# Computed Effects of Sequence Replacements in a Minibinder to a SAV_6107 Family HEPN Domain-Containing Protein

The target is a SAV_6107 family HEPN domain-containing protein from Propionibacteriaceae.

Target sequence: MPPTSIPAWVPDIRHARNLVIDALLCEDRVDRYLRAHQAVALAADAAVLARTGRRLPEDLADPWGLVARSVPGLAEWATYFSATQRRRQAVRAGRLAISEREADDMVRDADQFCDLALASASSFSAPRWEEIDQASIRIATGHGRTRSAGGAG

Starting minibinder sequence: MRRRLSSGYIFYLALKRLKEIVAESDVSPEARREMLRIVAEFARSFPARVPRHRRSRGESRSDFFRALAEIVRSAFARVFDVIDRNR

Folding the sequences together gives this model.
Amino acid sequence: MPPTSIPAWVPDIRHARNLVIDALLCEDRVDRYLRAHQAVALAADAAVLARTGRRLPEDLADPWGLVARSVPGLAEWATYFSATQRRRQAVRAGRLAISEREADDMVRDADQFCDLALASASSFSAPRWEEIDQASIRIATGHGRTRSAGGAG
Amino acid sequence: MRRRLSSGYIFYLALKRLKEIVAESDVSPEARREMLRIVAEFARSFPARVPRHRRSRGESRSDFFRALAEIVRSAFARVFDVIDRNR
């Protein structure tokens, strides 16, 4: 059943998955590496949009802290990408060489990350039956919220 | 285990993505059937009779990779062309 409006994060995730394929097909290892990172960035933005209703600001020096806070399921990946950000910048500038294997590994990482970002975005926007099931569980157990810190960032 | 991407992995991921694109597309049933035909042809074009782990990689990996990439790119281009014609 086609929705009358598709959530804005959906086309972004679809685009990120297309970018993984584009990266997969890059003969040049630097192009492959950077295209895979482009896919990661778009998928992260889509997941944040799905969870918060807002996109990542474009001018953040290190957006990965915000990704981790906004989408806790991506926190381990966010730590990884934050830690490797300077390396990516050096590769882009031509100051650092990378191997074919490192570029291929980045494509695999991007594929895994896009899958997790989709899962994170989808679970927040899950079909109504899943929401009903979780609500039923919360009613039956008498709790469904933390008593501390609001769930809003 | 930092290995080069295998041709099997490339094919698997491309096929998975092509199937997803068909499912995601809001096109007529006729266009969807044409896209499914393209995906089926792609699925059959990979050498199913010669699985790859095989020693036959004596040729340049670059030459083999380029041939595979051309097959994949062609399948995607044909699917997107159907989508574009049916907007």

All structures here were computed, and each reported change in binding reflects how a structure prediction model scored that variant's interface, not a measurement.

## Step 1: R2L + R4N + I10M + R17K

These replacements fell in the binder's N-terminal loop (R2, R4) and helix 1 (I10, R17). In the parent sequence, R2 lay against target D105. R4 paired its charge with target E100 and D104, touched R101, and made a backbone hydrogen bond to R108. I10 only grazed target L24. Binder R17 hydrogen-bonded to target N18 and the backbone of R14, and rested on target R17 and I21.

The variant was predicted to bind much more weakly, so the parent sequence was kept. The model could not place it reliably, leaving no new contacts to read. One possible contributor is R17K, since lysine keeps the charge but offers fewer hydrogen-bonding groups than arginine.

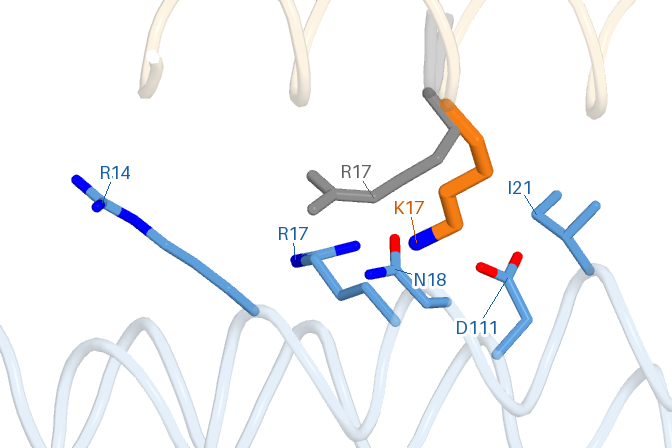
R17K, with the old side chain in gray, the new one in orange and target R14, R17, N18, I21 and D111 in blue; the variant is laid onto the earlier design's pose. These views use one predicted model apiece and draw its polar contacts as dashes; the text counts only contacts that most of the models share.

## Step 2: E24D

E24 sat further along helix 1, where it packed against target R14 and formed a salt bridge with it. This single replacement kept the negative charge but shortened the side chain.

Computed binding went down, and E24 stayed. D24 still touched target R14 and kept the salt bridge, while binder K16 gained one with target D111. The contacts therefore do not explain the loss; perhaps the shorter side chain holds the pair less favorably.

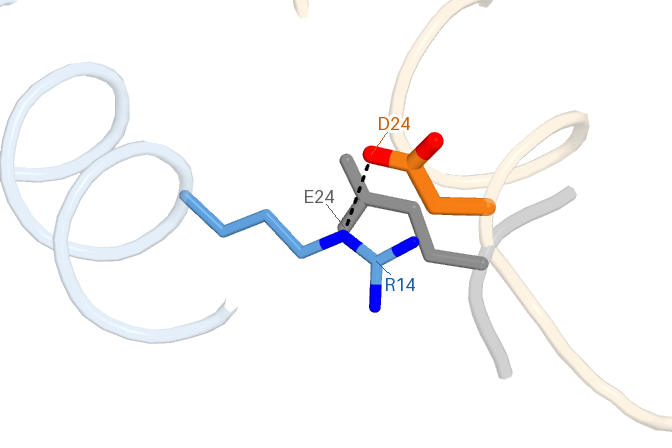
E24D beside target R14.

## Step 3: Y9K + L13M + R17S + F65K

Three replacements were in helix 1 and one in helix 3. Y9 packed on target L24 and R108 and hydrogen-bonded to D111. L13 packed on target I21, L24 and D111. R17 made the contacts described in step 1, and F65 covered target L25, C26 and E27.

The modelled interaction got far weaker, and none of the four was carried forward. With no dependable placement, their separate effects cannot be told apart. F65K may have hurt by putting a charge where an aromatic ring had covered target L25.

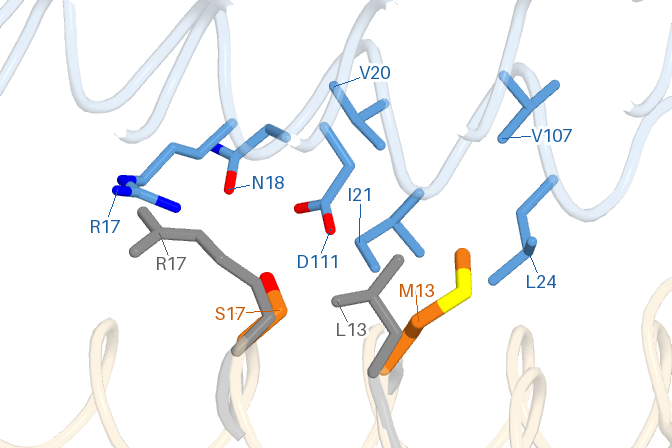
L13M and R17S near target R17, N18, V20, I21, L24, V107 and D111, with the variant laid onto the earlier design's pose.

## Step 4: L5F + Y9R + A14I + E24Y

L5, in the N-terminal loop, made a backbone hydrogen bond to target D104 and packed on D104, V107 and R108. Y9 touched target L24, R108 and D111, A14 only brushed I21, and E24 paired with R14.

The variant scored far below the parent sequence, which was retained. The binder adopted a different pose. R9 formed a salt bridge with target D115 but also lay against target R17, a like charge. I14 packed on target I21, while F5 and Y24 had no lasting target contact. Loss of the negative charge opposite target R14 is one likely factor.

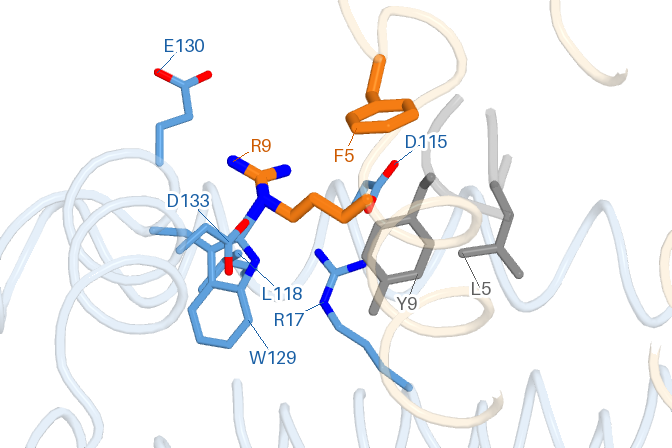
Y9R and L5F with target R17, D115, L118, W129, E130 and D133, the old binder laid onto the new pose.

## Step 5: Y9R + L13F + A14I + E20P

All four replacements were in helix 1. Y9 and L13 both packed on target L24, with Y9 also reaching R108 and D111, and L13 reaching I21 and D111. A14 grazed target I21, and E20 grazed target R17.

Predicted binding was much weaker, and the parent sequence did not change. No trustworthy placement emerged. E20P may have mattered most to the binder's own shape, because proline generally disrupts a helix, but the group cannot be separated.

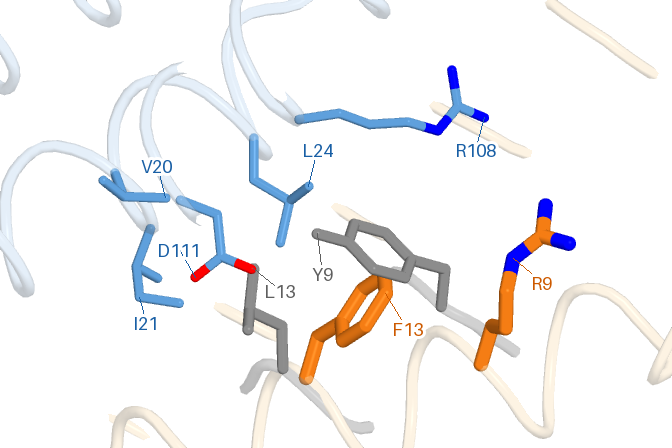
Y9R and L13F near target V20, I21, L24, R108 and D111, with the variant laid onto the earlier design's pose.

## Step 6: R4Q + R17Q + F76K + F80K

R4 held the salt bridges to target E100 and D104, and R17 the hydrogen bonds to N18 and the R14 backbone. In helix 3, F76 packed on target I21 and F80 barely reached N18.

Computed binding went down by a large margin, and all four residues reverted. The variant's interface could not be modelled with confidence. F76K plausibly contributed, as a charged lysine is a poor partner for the hydrophobic side chain of target I21.

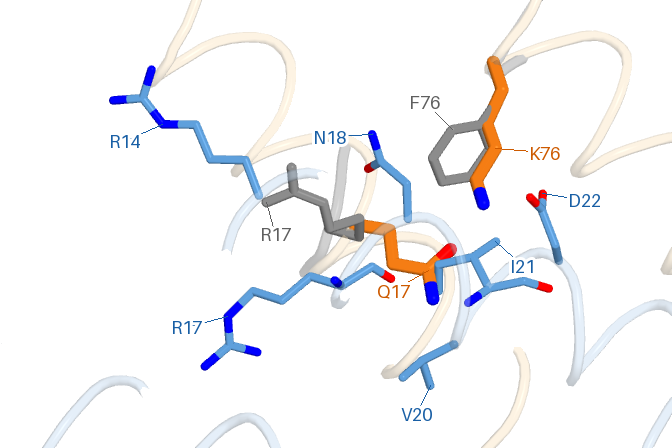
R17Q and F76K near target R14, R17, N18, V20, I21 and D22, with the variant laid onto the earlier design's pose.

## Step 7: R2M + R4N + Y9F + R17L

R2 and R4 faced acidic target residues: D105 for the first, E100 and D104 for the second. Y9 hydrogen-bonded to target D111 while packing on L24 and R108. R17 combined hydrogen bonds to target N18 and the R14 backbone with packing on R17 and I21.

The model again predicted a much weaker interaction, leaving the parent sequence in place. The new contacts are unknown, for want of a reliable placement. R17L may be part of the cause, since leucine's side chain cannot form hydrogen bonds.

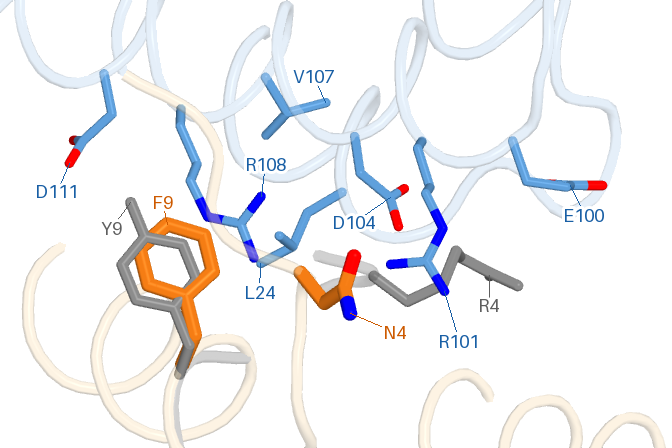
R4N and Y9F near target L24, E100, R101, D104, V107, R108 and D111, with the variant laid onto the earlier design's pose.

## Step 8: I10F + K16A + R17Q + E24F

These four replacements ran along helix 1. I10 grazed target L24, K16 sat near the like charge of target R17, binder R17 made its hydrogen bonds and packing contacts, and E24 paired with target R14.

The variant scored far below the parent sequence and was dropped. Its contacts could not be resolved. E24F may have contributed, because phenylalanine has no charge to offer target R14.

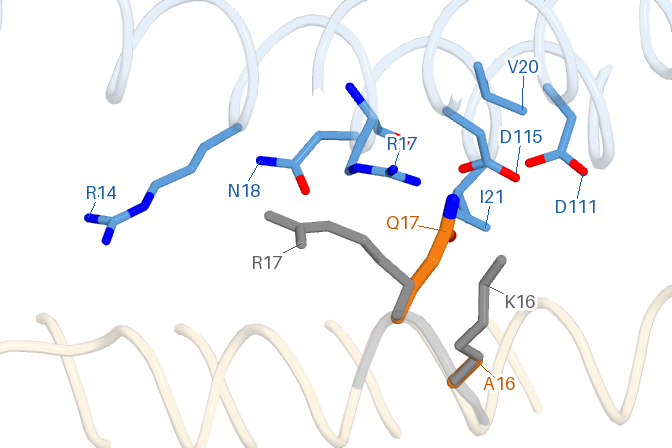
R17Q and K16A near target R14, R17, N18, V20, I21, D111 and D115, with the variant laid onto the earlier design's pose.

## Step 9: R2T + E24Y + R66M + A69F

R2 lay on target D105 and E24 paired with R14. In helix 3, R66 formed a salt bridge with target E27, and A69 brushed L25.

Much weaker binding was predicted, and the parent sequence stood. In a shifted pose, Y24 packed on target R14, P127 and W129, F69 packed on L25, and T2 grazed E100, but M66 had no lasting contact. Binder L13 gained target V20 and K16 a salt bridge with D111. R3 lost its backbone hydrogen bond to target R108, R4 its packing on E100, and Y9 its packing on L24. The added hydrophobic contact may not have repaid the lost salt bridges of E24 and R66.

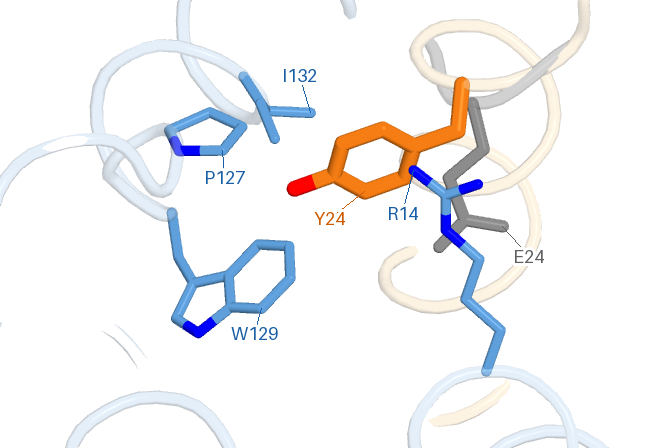
E24Y with target R14, P127, W129 and I132, the old binder laid onto the new pose.

## Step 10: R3Q + K16R + E24R + S62D

R3 made a backbone hydrogen bond to target R108. K16 sat near target R17, E24 paired with target R14, and S62, at the start of helix 3's contact surface, hydrogen-bonded to target E27.

The modelled interaction weakened greatly, and nothing was carried forward. No confident contacts were available. Two replacements would be expected to set like charges against each other: E24R facing target R14, and S62D facing target E27.

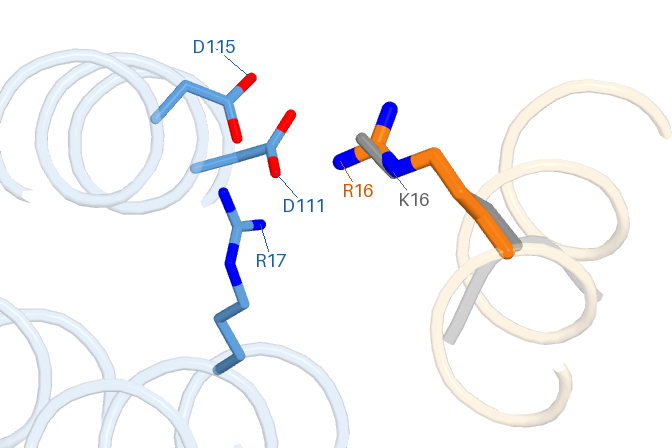
K16R near target R17, D111 and D115, with the variant laid onto the earlier design's pose.

## Step 11: E24R

This step tested one of the previous replacements alone. E24 packed on target R14 and formed a salt bridge with it.

On its own, E24R was predicted to bind far more weakly, and the parent sequence kept its glutamate. The variant could not be placed reliably, but repulsion between two arginines is a straightforward inference.

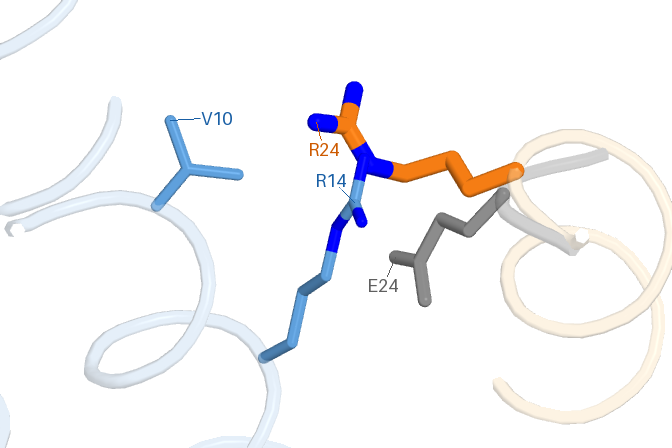
E24R near target V10 and R14, with the variant laid onto the earlier design's pose.

## Step 12: R4G + Y12G + F64N + F76M

R4 carried salt bridges to target E100 and D104, plus a backbone hydrogen bond to R108. Y12 in helix 1 and F64 in helix 3 had no lasting target contact, and F76 packed on target I21.

The variant was predicted to bind more tightly, and all four replacements entered the parent sequence. G4 kept the backbone hydrogen bond to target R108 but gave up the side-chain contacts. M76 only grazed target N18 and I21, and positions 12 and 64 stayed clear of the target. The contacts do not account for the gain, nor can it be assigned to any one replacement.

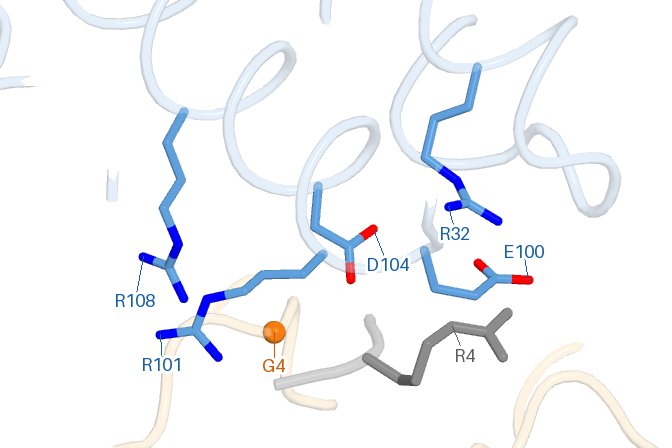
R4G near target R32, E100, R101, D104 and R108.

## Step 13: M1S + R2V + R3T + S62R

In the new parent sequence, M1 grazed target R101 and R2 had no steady contact. R3 formed a salt bridge with target D105 and a backbone hydrogen bond to R108, but also lay against the like-charged R101. S62 had no lasting contact.

Computed binding went up, and all four replacements were carried forward. S1 made a backbone hydrogen bond to target E100, V2 grazed R32 and E100, and T3 hydrogen-bonded to D104. G4's backbone hydrogen bond moved from target R108 to D104, and binder R61 no longer sat near R32. R62 packed on target E27, where its opposite charge probably helped, though the gain belongs to the group.

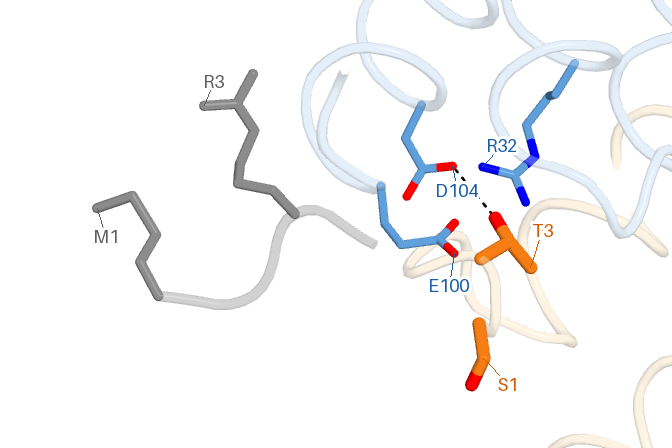
R3T and M1S with target R32, E100 and D104, the old binder laid onto the new pose.

## Step 14: P51E

P51 lay in helix 2, away from the target, and touched none of its residues.

The variant scored above the parent sequence, and E51 was carried forward. It made no target contact either, so the interface does not explain the gain. Glutamate generally suits a helix better than proline, so the replacement may have steadied the binder itself.

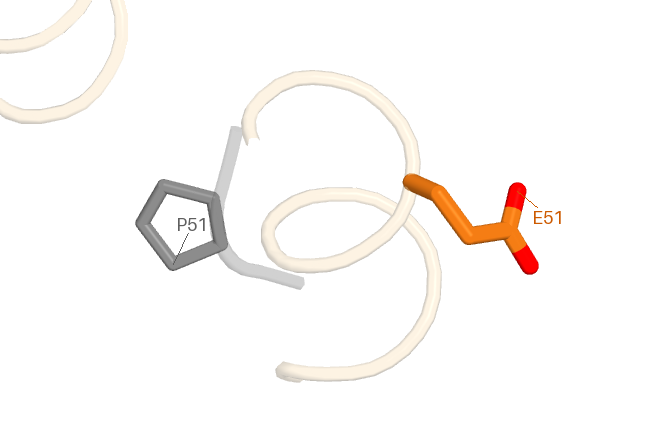
P51E, with the old binder laid onto the new pose and no target residue close enough to be drawn.

## Step 15: S1M + T3S + R62S + F65H

S1 hydrogen-bonded to target E100 and T3 to D104. R62 packed on target E27 and formed a salt bridge with it, and F65 covered L25, C26 and E27.

The modelled interaction became much weaker, so all four were rejected. M1 had no lasting contact, S3 grazed target R101, and S62 hydrogen-bonded to E27. H65 hydrogen-bonded to the backbone of target L24 and still packed on L25 and C26. G4's backbone hydrogen bond returned from target D104 to R108, L5 gained L24, and M76 lost I21. Replacing R62's charge pairing with a neutral serine may have been one cost.

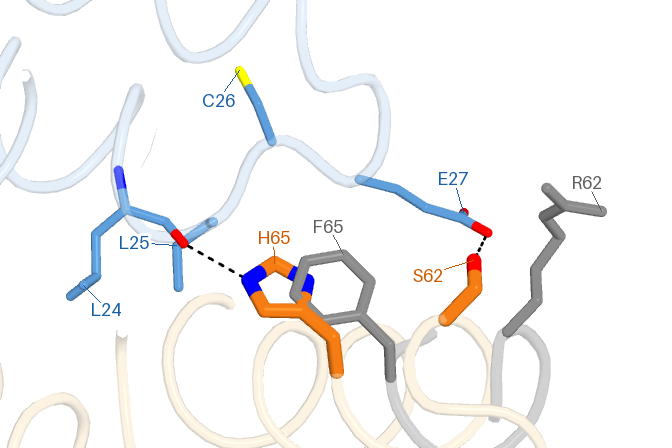
F65H and R62S with target L24, L25, C26 and E27.

## Step 16: T3V + L13E + E24Q + F65Y

T3 hydrogen-bonded to target D104, L13 packed on L24 and D111, E24 paired with R14, and F65 packed on L25, C26 and E27.

Predicted binding fell sharply, and the parent sequence remained. The pose shifted. V3 had no lasting contact, Q24 kept only a hydrogen bond to target R14, and Y65 hydrogen-bonded to the L24 backbone while packing on E27 alone. S1 lost its hydrogen bond to target E100, K16 its salt bridge with D111, and M76 its packing on I21. L13E likely contributed by placing a negative charge close to target D111.

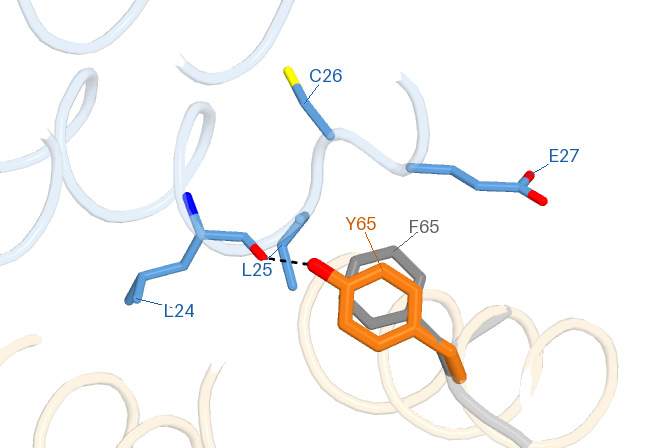
F65Y with target L24, L25, C26 and E27, the old binder laid onto the new pose.

## Step 17: S1G

S1, at the very start of the binder, hydrogen-bonded to target E100. This single replacement removed its side chain.

Computed binding was essentially unchanged, and serine was kept. G1 only grazed target E100, which suggests that the serine's hydrogen bond added little to the predicted interaction.

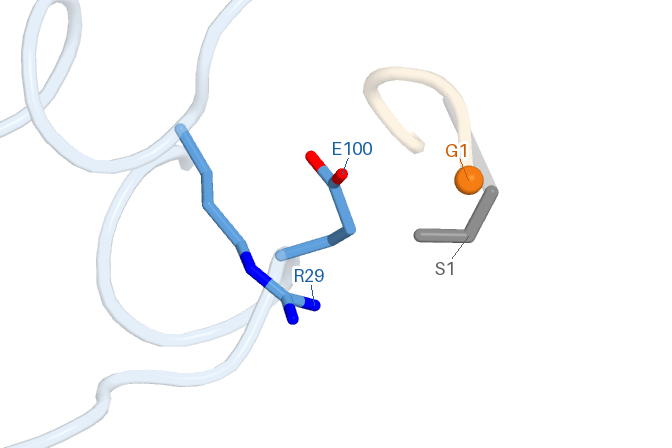
S1G near target R29 and E100.

## Step 18: R17Y

Tested alone, this replacement removed an arginine that hydrogen-bonded to target N18 and the R14 backbone while packing on target R17 and I21.

The variant was predicted to bind more weakly, and R17 was retained. Y17 packed on target R17, V20 and I21 and hydrogen-bonded to D111. Nearby, E24 lost its packing on target R14 but gained a salt bridge with target R17, E20 came near the like-charged D115, K16 moved away from R17, and R66 packed on E27. The aromatic contact apparently did not make up for the arginine's lost hydrogen bonds.

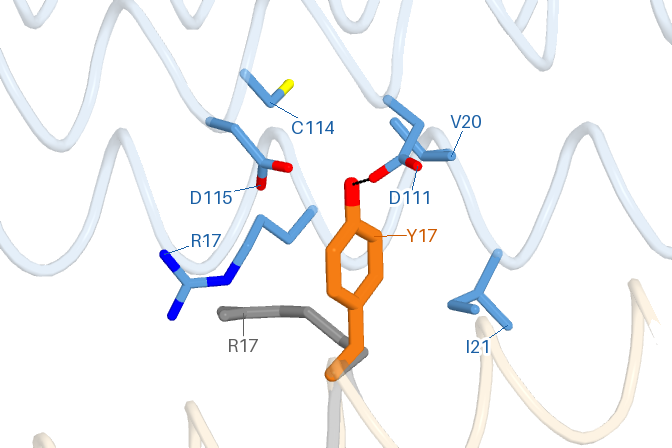
R17Y with target R17, V20, I21, D111, C114 and D115, the old binder laid onto the new pose.

## Step 19: S1K + L5N + E24W + R66K

S1 hydrogen-bonded to target E100. L5 made its backbone hydrogen bond to target D104 and packed on D104, V107 and R108. E24 paired with target R14, and R66 with E27.

The variant scored far below the parent sequence and was not adopted. In a shifted pose, K1 had no lasting contact and K66 barely reached target E27. W24 packed on target R14, L118 and P127. N5 kept the backbone hydrogen bond and added a side-chain one to D104, E20 came near the like-charged D115, and R73 lost its hydrogen bond to the L25 backbone. Polar asparagine's loss of packing on target V107 may have contributed.

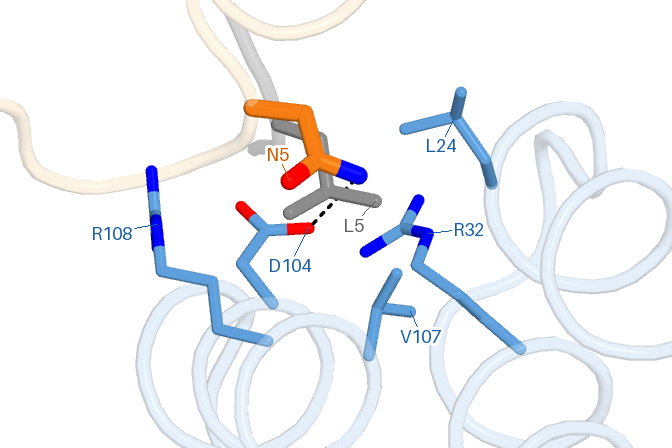
L5N with target L24, R32, D104, V107 and R108, the old binder laid onto the new pose.

## Final design

The best-scoring sequence was the parent set in step 14, carrying M1S, R2V, R3T, R4G, Y12G, P51E, F64N, S62R and F76M. It was predicted to bind far more tightly than the starting design.

Final minibinder sequence: SVTGLSSGYIFGLALKRLKEIVAESDVSPEARREMLRIVAEFARSFPARVERHRRSRGESRRDNFRALAEIVRSAMARVFDVIDRNR

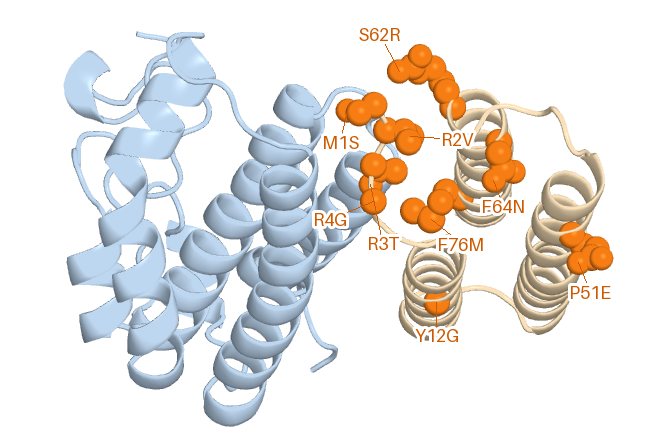
The whole final complex, with the target in pale blue, the binder in pale orange and the side chains that differ from the start shown as orange spheres.

## What this target wants from a binder

The predictions most clearly favor glutamate at binder position 24, facing target R14. Aspartate alone cost binding and arginine alone cost much more; neutral and aromatic side chains appeared only in groups that failed. Arginine at position 17 is also favored, since tyrosine alone was worse and no grouped alternative succeeded.

The evidence is less direct elsewhere. Hydrophobic L5 and L13, with aromatic Y9, cover the target surface around L24, V107 and R108, while F65 covers L25 and C26. Every replacement at these positions came in a losing group, so keeping them is prudent rather than proven. Arginines at 62 and 66 suit the negative charge of target E27, and 62 gained its arginine in a winning group.

The N-terminal loop looks more tolerant. R4G belonged to a winning group despite losing salt bridges, and position 1 accepted glycine without a clear change. Position 76 accepted methionine within a winning group, whereas lysine appeared in a losing one.

The predictions advise against placing positive charge opposite target R14, and they give reason for caution about negative charge near target D111 or E27 and about proline within the binder's helices. P51E also shows that a position without target contact can matter to the predicted result.